Side-chain swaps in a minibinder against prefoldin subunit beta

The target was prefoldin subunit beta from Methanosarcina acetivorans: MTSELPPQIQNQIAQLQQVQQQVQALAMQKSQIEAMQKESKMALEELEKLADDAVVYRNVGELVIKTSKEESVSKLKDREETLSLRLQSISRQEERLTTRFKQLQEQIQQALGPKAQ

The starting minibinder was: SNSSGAGGVDTPEEREFARFVLQAISLLFSNVKILEVPEVVNLLRRIQGMIRNGVSKEDIKRALMPHLKKLAKSKSKKIRKSAKKTIDMLNAN

Computed backbone of the complex, before any changes:
């Protein structure tokens, strides 16, 4: 019986490439969410400096709509909570990808055979 | 162009397998943050064994030299030392 190329290492290389792509995509998502979180926190800090009866405007698509400090703070706090939950979800996905990568690394080492010296 | 008499990687099948091994090692080094120090050193020693067994130094350089240069600047002394040894072996005539 002959085996010219072991199919398991070809499959494991393909899976490792897939994991690498997923890690890159997740890192991009994380960076985007962190930027949105920073922007939201900066807006909250500026709103806190205003009087409680200050006139505030927000953009809704192409519209500029009058709102209140109280409503703006409430909406930004809800956005912060949502962004934080999304970051937690990304962190769990990172942990799963790290586990999968280590499993593939072990499988590749086994497919390569005994350690060279 | 003409092969040397170094044994171990003479057939097209053996050379093709060596290329897959190099591709796997390259992908692992691309994610080196996930690897532990002993795992990195083990991969470097495997490359050194491939060199001793007659795998083409040019194939190894093409696949791995950028990774090896980065590993030669690693914070780990064990990794730096093994990576520099591997680079020296690749550049030897």
């Amino acid at each position: 019986m002959t085996s010219e190329l072991p199919p398991q290492i070809q499959n494991q290389i393909a899976q490792l490439q897939q994991v690498q792509q997923q890690v890159q995509a997740l890192a991009m998502q994380k960076s985007q969410i962190e930027a949105m979180q920073k922007e939201s926190k900066m807006a909250l800090e500026e709103l806190e400096k205003l009087a409680d009866d200050a006139v505030v405007y927000r953009n809704v698509g192409e519209l500029v709509i009058k709102t209140s400090k109280e409503e703006s703070v409430s909406k930004l706090k809800d956005r912060e909570e949502t962004l934080s939950l999304r970051l937690q979800s990304i962190s769990r996905q990172e942990e799963r990808l790290t586990t999968r990568f280590k499993q593939l690394q072990e499988q590749i080492q086994q497919a390569l055979g005994p350690k060279a010296q | 162009s003409n092969s040397s008499g170094a044994g171990g990687v003479d057939t097209p099948e053996e050379r093709e397998f060596a290329r897959f091994v190099l591709q796997a090692i390259s992908l692992l080094f691309s994610n080196v943050k996930i690897l532990e120090v002993p795992e990195v050193v083990n991969l470097l020693r495997r490359i050194q064994g491939m060199i001793r067994n007659g795998v083409s130094k040019e194939d190894i350089k093409r696949a791995l030299m950028p990774h090896l240069k980065k590993l030669a600047k690693s914070k780990s002394k064990k990794i730096r030392k093994s990576a520099k040894k591997t680079i020296d072996m690749l550049n030897a005539n």

All structures were modeled, so every effect on binding is a prediction rather than a measurement.

The first variant carried E13R in the binder's first helix. Glu13 had no assignable contacts, because the starting design could not be placed reliably on the target. The swap was computed to be about neutral. Reversing the charge left the placement just as unresolved, and the start remained the running best.

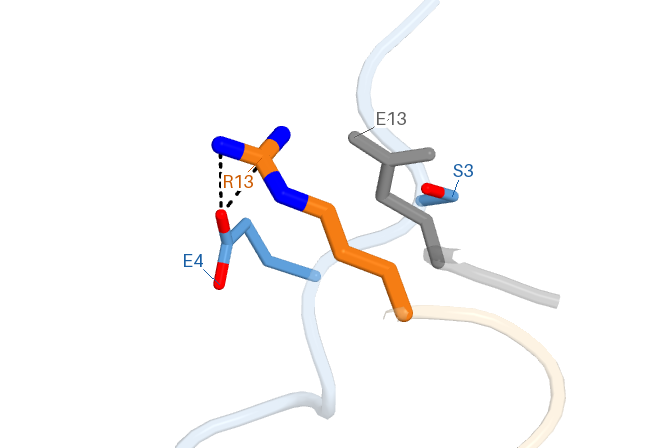
E13R beside target Ser3 and Glu4, with the old side chain gray, the new one orange and target residues blue. Throughout, dashed lines are the polar contacts of just the one model drawn; a bond that most other predictions lack is treated as absent in the text.

The next variant, I34M/N42K, changed Ile34 in the first helix and Asn42 in the second, neither of which had defined partners. It was a better predicted binder and became the running best. The binder now took up a definite position, with Met34 against target Val23, Thr98 and Phe101, and Lys42 against target Gln109. Flexible methionine may have fitted that largely nonpolar patch better than branched isoleucine, although the gain could not be assigned to either swap alone.

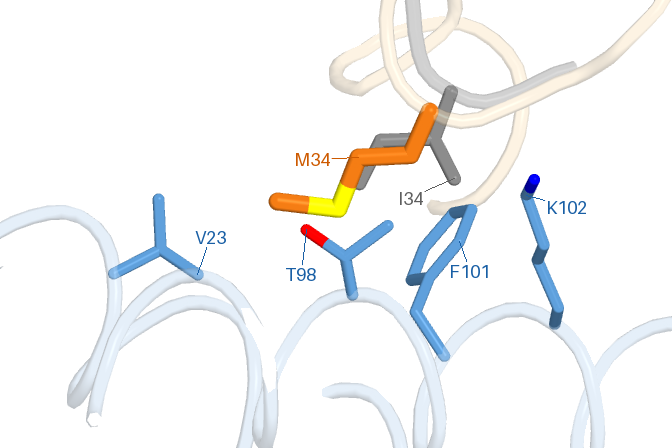
I34M with target Val23, Thr98, Phe101 and Lys102.

L35K/R46P replaced the binder's loop residue Leu35, which lay against target Phe101 and Gln105, and its second-helix Arg46, which rested on target Leu112 and hydrogen-bonded to that residue's backbone. The pair was computed to be strongly unfavorable. No dependable complex remained. Lysine brought a charge to an aromatic contact, while proline removed the arginine side chain and probably disturbed the helix, so either could have been responsible.

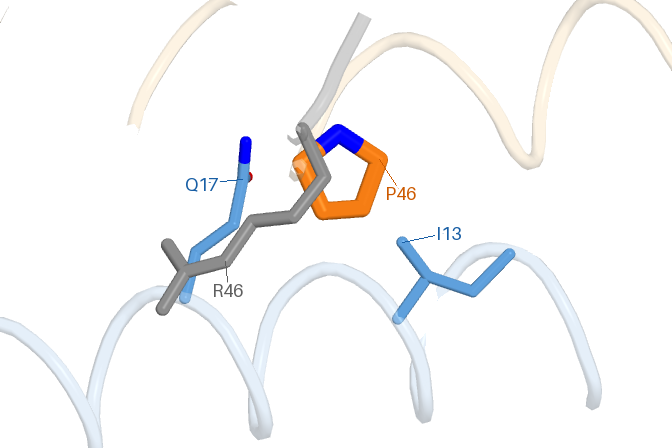
R46P, with the old binder overlaid on the new pose, and target Ile13 and Gln17.

E13Y returned to binder Glu13, which in the running best sat near the like charge of target Glu4. This variant was a poorer predicted binder, and its position on the target was uncertain. Removing a repulsion might have been expected to help, and the contacts did not explain the result.

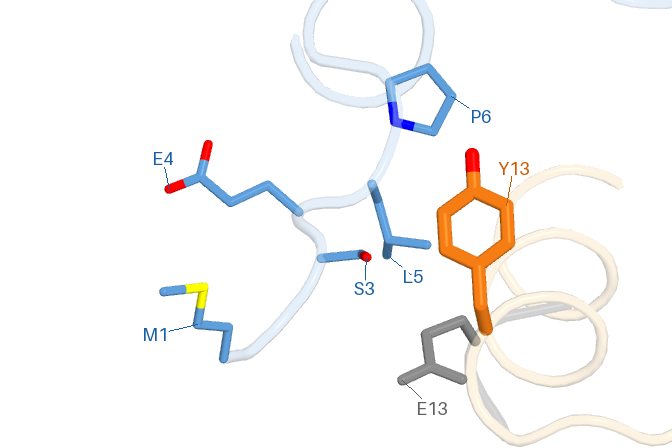
E13Y with target Met1, Ser3, Glu4, Leu5 and Pro6.

R46I changed only binder Arg46, the residue that packed against target Leu112 and bonded to its backbone. The swap was computed to be unfavorable, leaving no well-defined binding mode. Isoleucine is hydrophobic, but its side chain is shorter and cannot donate a hydrogen bond, which suggested that the reach or polar tip of arginine mattered where the target helix ends.

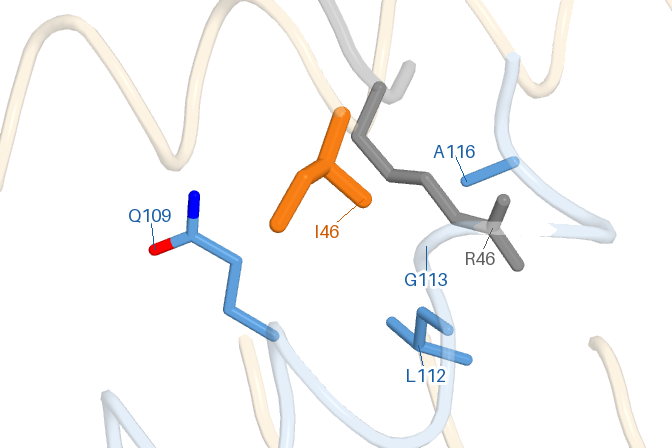
R46I with target Gln109, Leu112, Gly113 and Ala116.

Further along the second helix, N53F replaced an asparagine that hydrogen-bonded to the backbone of target Ala116. Predicted binding was essentially unchanged, and the swap was not kept. Phe53 only grazed target Ala116 and Gln117. Elsewhere, binder Glu13 gained contact with target Met1, while binder Phe17, Phe20 and Met34 lost contact with target Leu112, Gln10 and Thr98, respectively. The hydrogen bond to the target's tail therefore seemed dispensable.

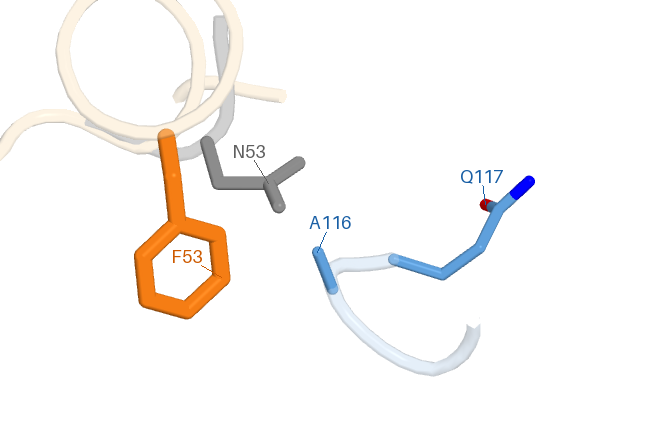
N53F with target Ala116 and Gln117.

M34N/E39S altered binder Met34, seated on target Val23, Thr98 and Phe101, together with second-helix Glu39, which leaned on target Gln105. The result was a far poorer predicted binder that could not be positioned with confidence. Short, polar asparagine was probably ill suited to the patch that methionine had covered, but serine may also have weakened the helix, and the two effects were not separated.

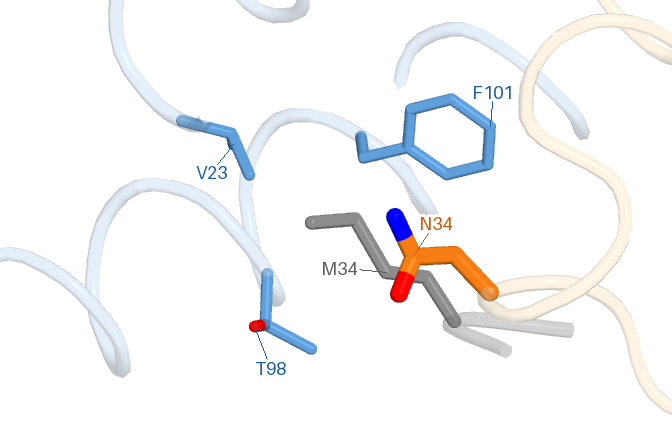
M34N with target Val23, Thr98 and Phe101.

In the first helix, F20L replaced a phenylalanine that touched target Leu5, Gln10 and Ile13. This swap was computed to be favorable and joined I34M/N42K in the running best. Leu20 retained the contacts with target Gln10 and Ile13 and met Ile9 in place of Leu5. The smaller aliphatic side chain plausibly nested between the two target isoleucines more easily than a rigid ring.

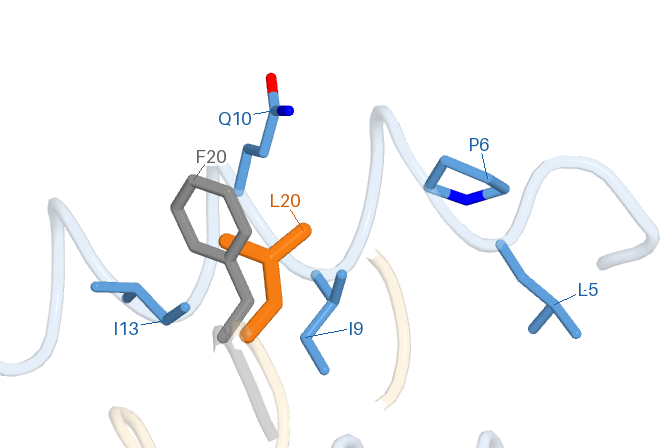
F20L with target Leu5, Pro6, Ile9, Gln10 and Ile13.

R45Q/R46I exchanged adjacent arginines in the binder's second helix. Arg45 had no consistent partner, whereas Arg46 now lay on target Leu112 and hydrogen-bonded to target Gln109 and the backbone of Gly113. The combination was computed to be highly unfavorable, and no reliable interface emerged. Losing the Arg46 interactions was a likely cause, in line with R46I alone. The larger decline could not be blamed on R45Q with certainty, because the running best had also changed in between.

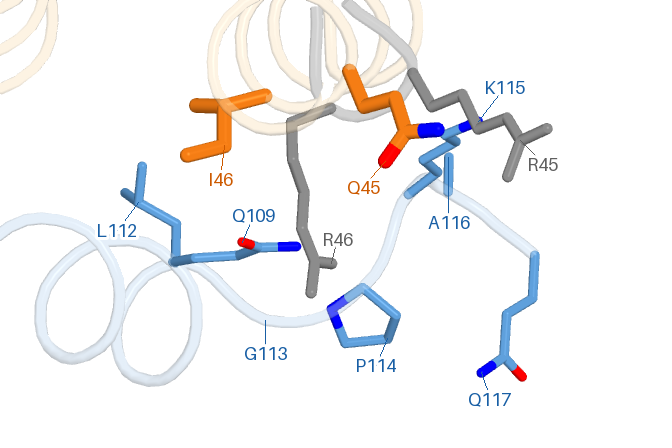
R45Q/R46I with target Gln109 and Leu112 through Gln117.

L35M/E39A changed binder Leu35, which contacted target Phe101 and Gln105, and binder Glu39, which also contacted Gln105. A better predicted binder resulted, and both swaps were carried forward. Met35 kept the same partners as leucine, and the backbone of Ala39 formed a hydrogen bond with target Gln109. Unlike the lysine and serine tried earlier, these residues kept position 35 nonpolar and position 39 helix-favoring. Alanine may also have allowed a closer approach, though neither swap was tested alone.

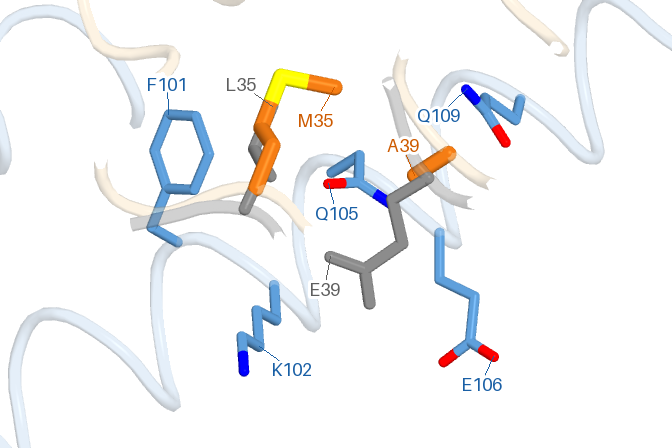
L35M/E39A with target Phe101, Lys102, Gln105, Glu106 and Gln109.

Both swaps of L28S/S30E fell in the binder's first helix. Leu28 spanned the two target helices by touching Leu16, Phe101 and Gln105, while Ser30 merely brushed target Gln20. Together they were computed to be unfavorable. Ser28 hydrogen-bonded to target Gln105 and Glu30 to target Gln20, and binder Phe17, Leu43 and Arg46 picked up contacts. However, binder Leu20 parted from target Pro6 and Ile9, and binder Leu27 from target Leu16. The added hydrogen bonds apparently did not repay the loss of nonpolar packing, perhaps because polar groups must shed water to form them.

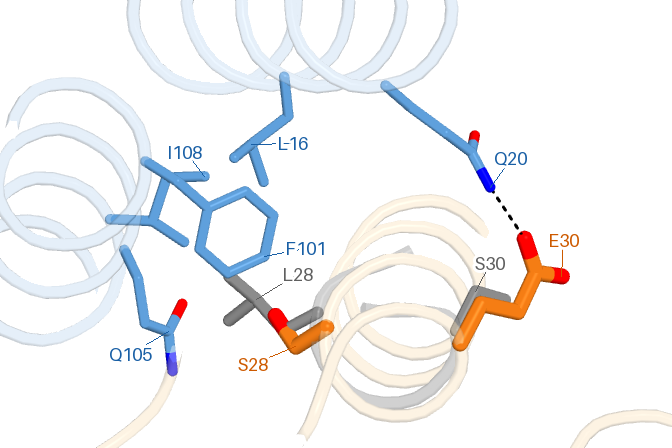
L28S/S30E with target Leu16, Gln20, Phe101, Gln105 and Ile108.

L20I substituted an isomer for binder Leu20, which at this stage sat against target Pro6, Ile9, Gln10 and Ile13. The computed effect was neutral, so leucine stayed. Ile20 kept those partners except Ile13, while binder Phe17, Arg46 and Met50 made new contacts with the target's tail, from Lys115 to Gln117. The site appeared to accept either branching pattern in an aliphatic side chain of this size.

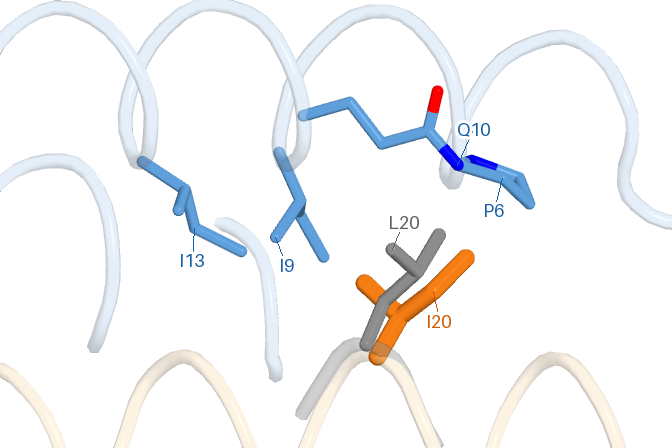
L20I with target Pro6, Ile9, Gln10 and Ile13.

L27Y replaced a first-helix leucine that rested on target Leu16 and Gln17. The variant was a much poorer predicted binder. Tyr27 hydrogen-bonded to target Gln17 and lay against Ile13 instead of Leu16. Binder Phe17, Leu28 and Asn31 found new partners, but Phe17 lost target Leu5, and binder Leu20 lost target Ile9 and Gln10. The bulky ring probably shifted the helix enough to loosen the packing around position 20.

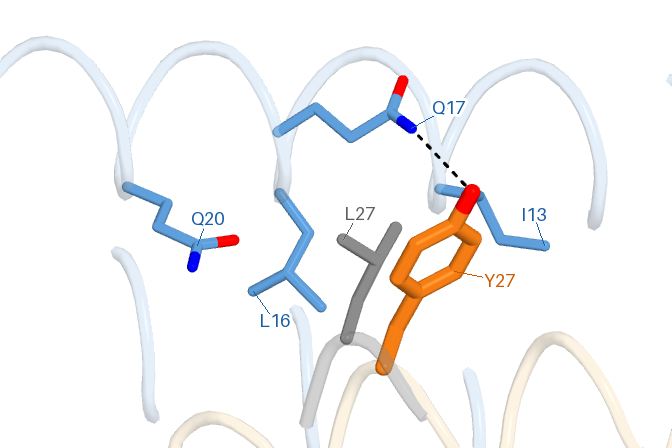
L27Y with target Ile13, Leu16, Gln17 and Gln20.

V21A shortened binder Val21, a first-helix residue in contact with target Leu112. The swap was computed to be favorable and entered the running best. Ala21 made only glancing contact with target Ile9 and Leu112, but binder Phe17 and Ile25 now both settled against Leu112. Removing bulk may have let these neighbors close in, and alanine's greater preference for helices could also have helped.

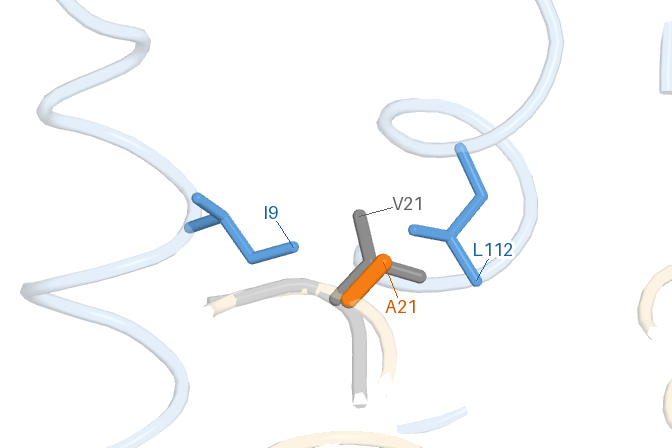
V21A with target Ile9 and Leu112.

The best design overall combined F20L/V21A/I34M/L35M/E39A/N42K. It was a far better predicted binder than the start, although its interface was modeled with only moderate confidence. Its sequence was: SNSSGAGGVDTPEEREFARLALQAISLLFSNVKMMEVPAVVKLLRRIQGMIRNGVSKEDIKRALMPHLKKLAKSKSKKIRKSAKKTIDMLNAN

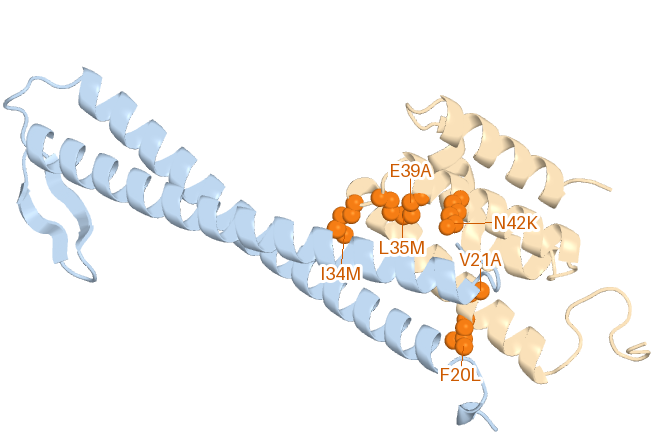
The final complex, with the target pale blue, the binder pale orange and side chains that differ from the start as orange spheres.

Taken together, the predictions favored a mostly nonpolar binder face laid across both target helices. Medium-sized aliphatic side chains carried much of it: leucine or isoleucine at position 20 near target Ile9 and Gln10, Leu27 on target Leu16 and Gln17, and Leu28 among target Leu16, Phe101, Gln105 and Ile108. Flexible methionines at 34 and 35, each introduced alongside another swap, covered the region around target Phe101. A small residue was preferred at 21, with binder Phe17 and Ile25 covering target Leu112. In the second helix, the models favored arginine at 46 beside target Leu112 and Gly113, while binder Ala39, Lys42 and Leu43 met target Gln109. Binder Glu36 added a salt bridge to target Lys102, although it was never varied.

The predictions disfavored tyrosine at 13 or 27, and every replacement tried for Arg46. They also went against the paired swaps that put a polar or charged residue at 28, 34 or 35. On this target, new hydrogen bonds were not predicted to make up for lost nonpolar packing.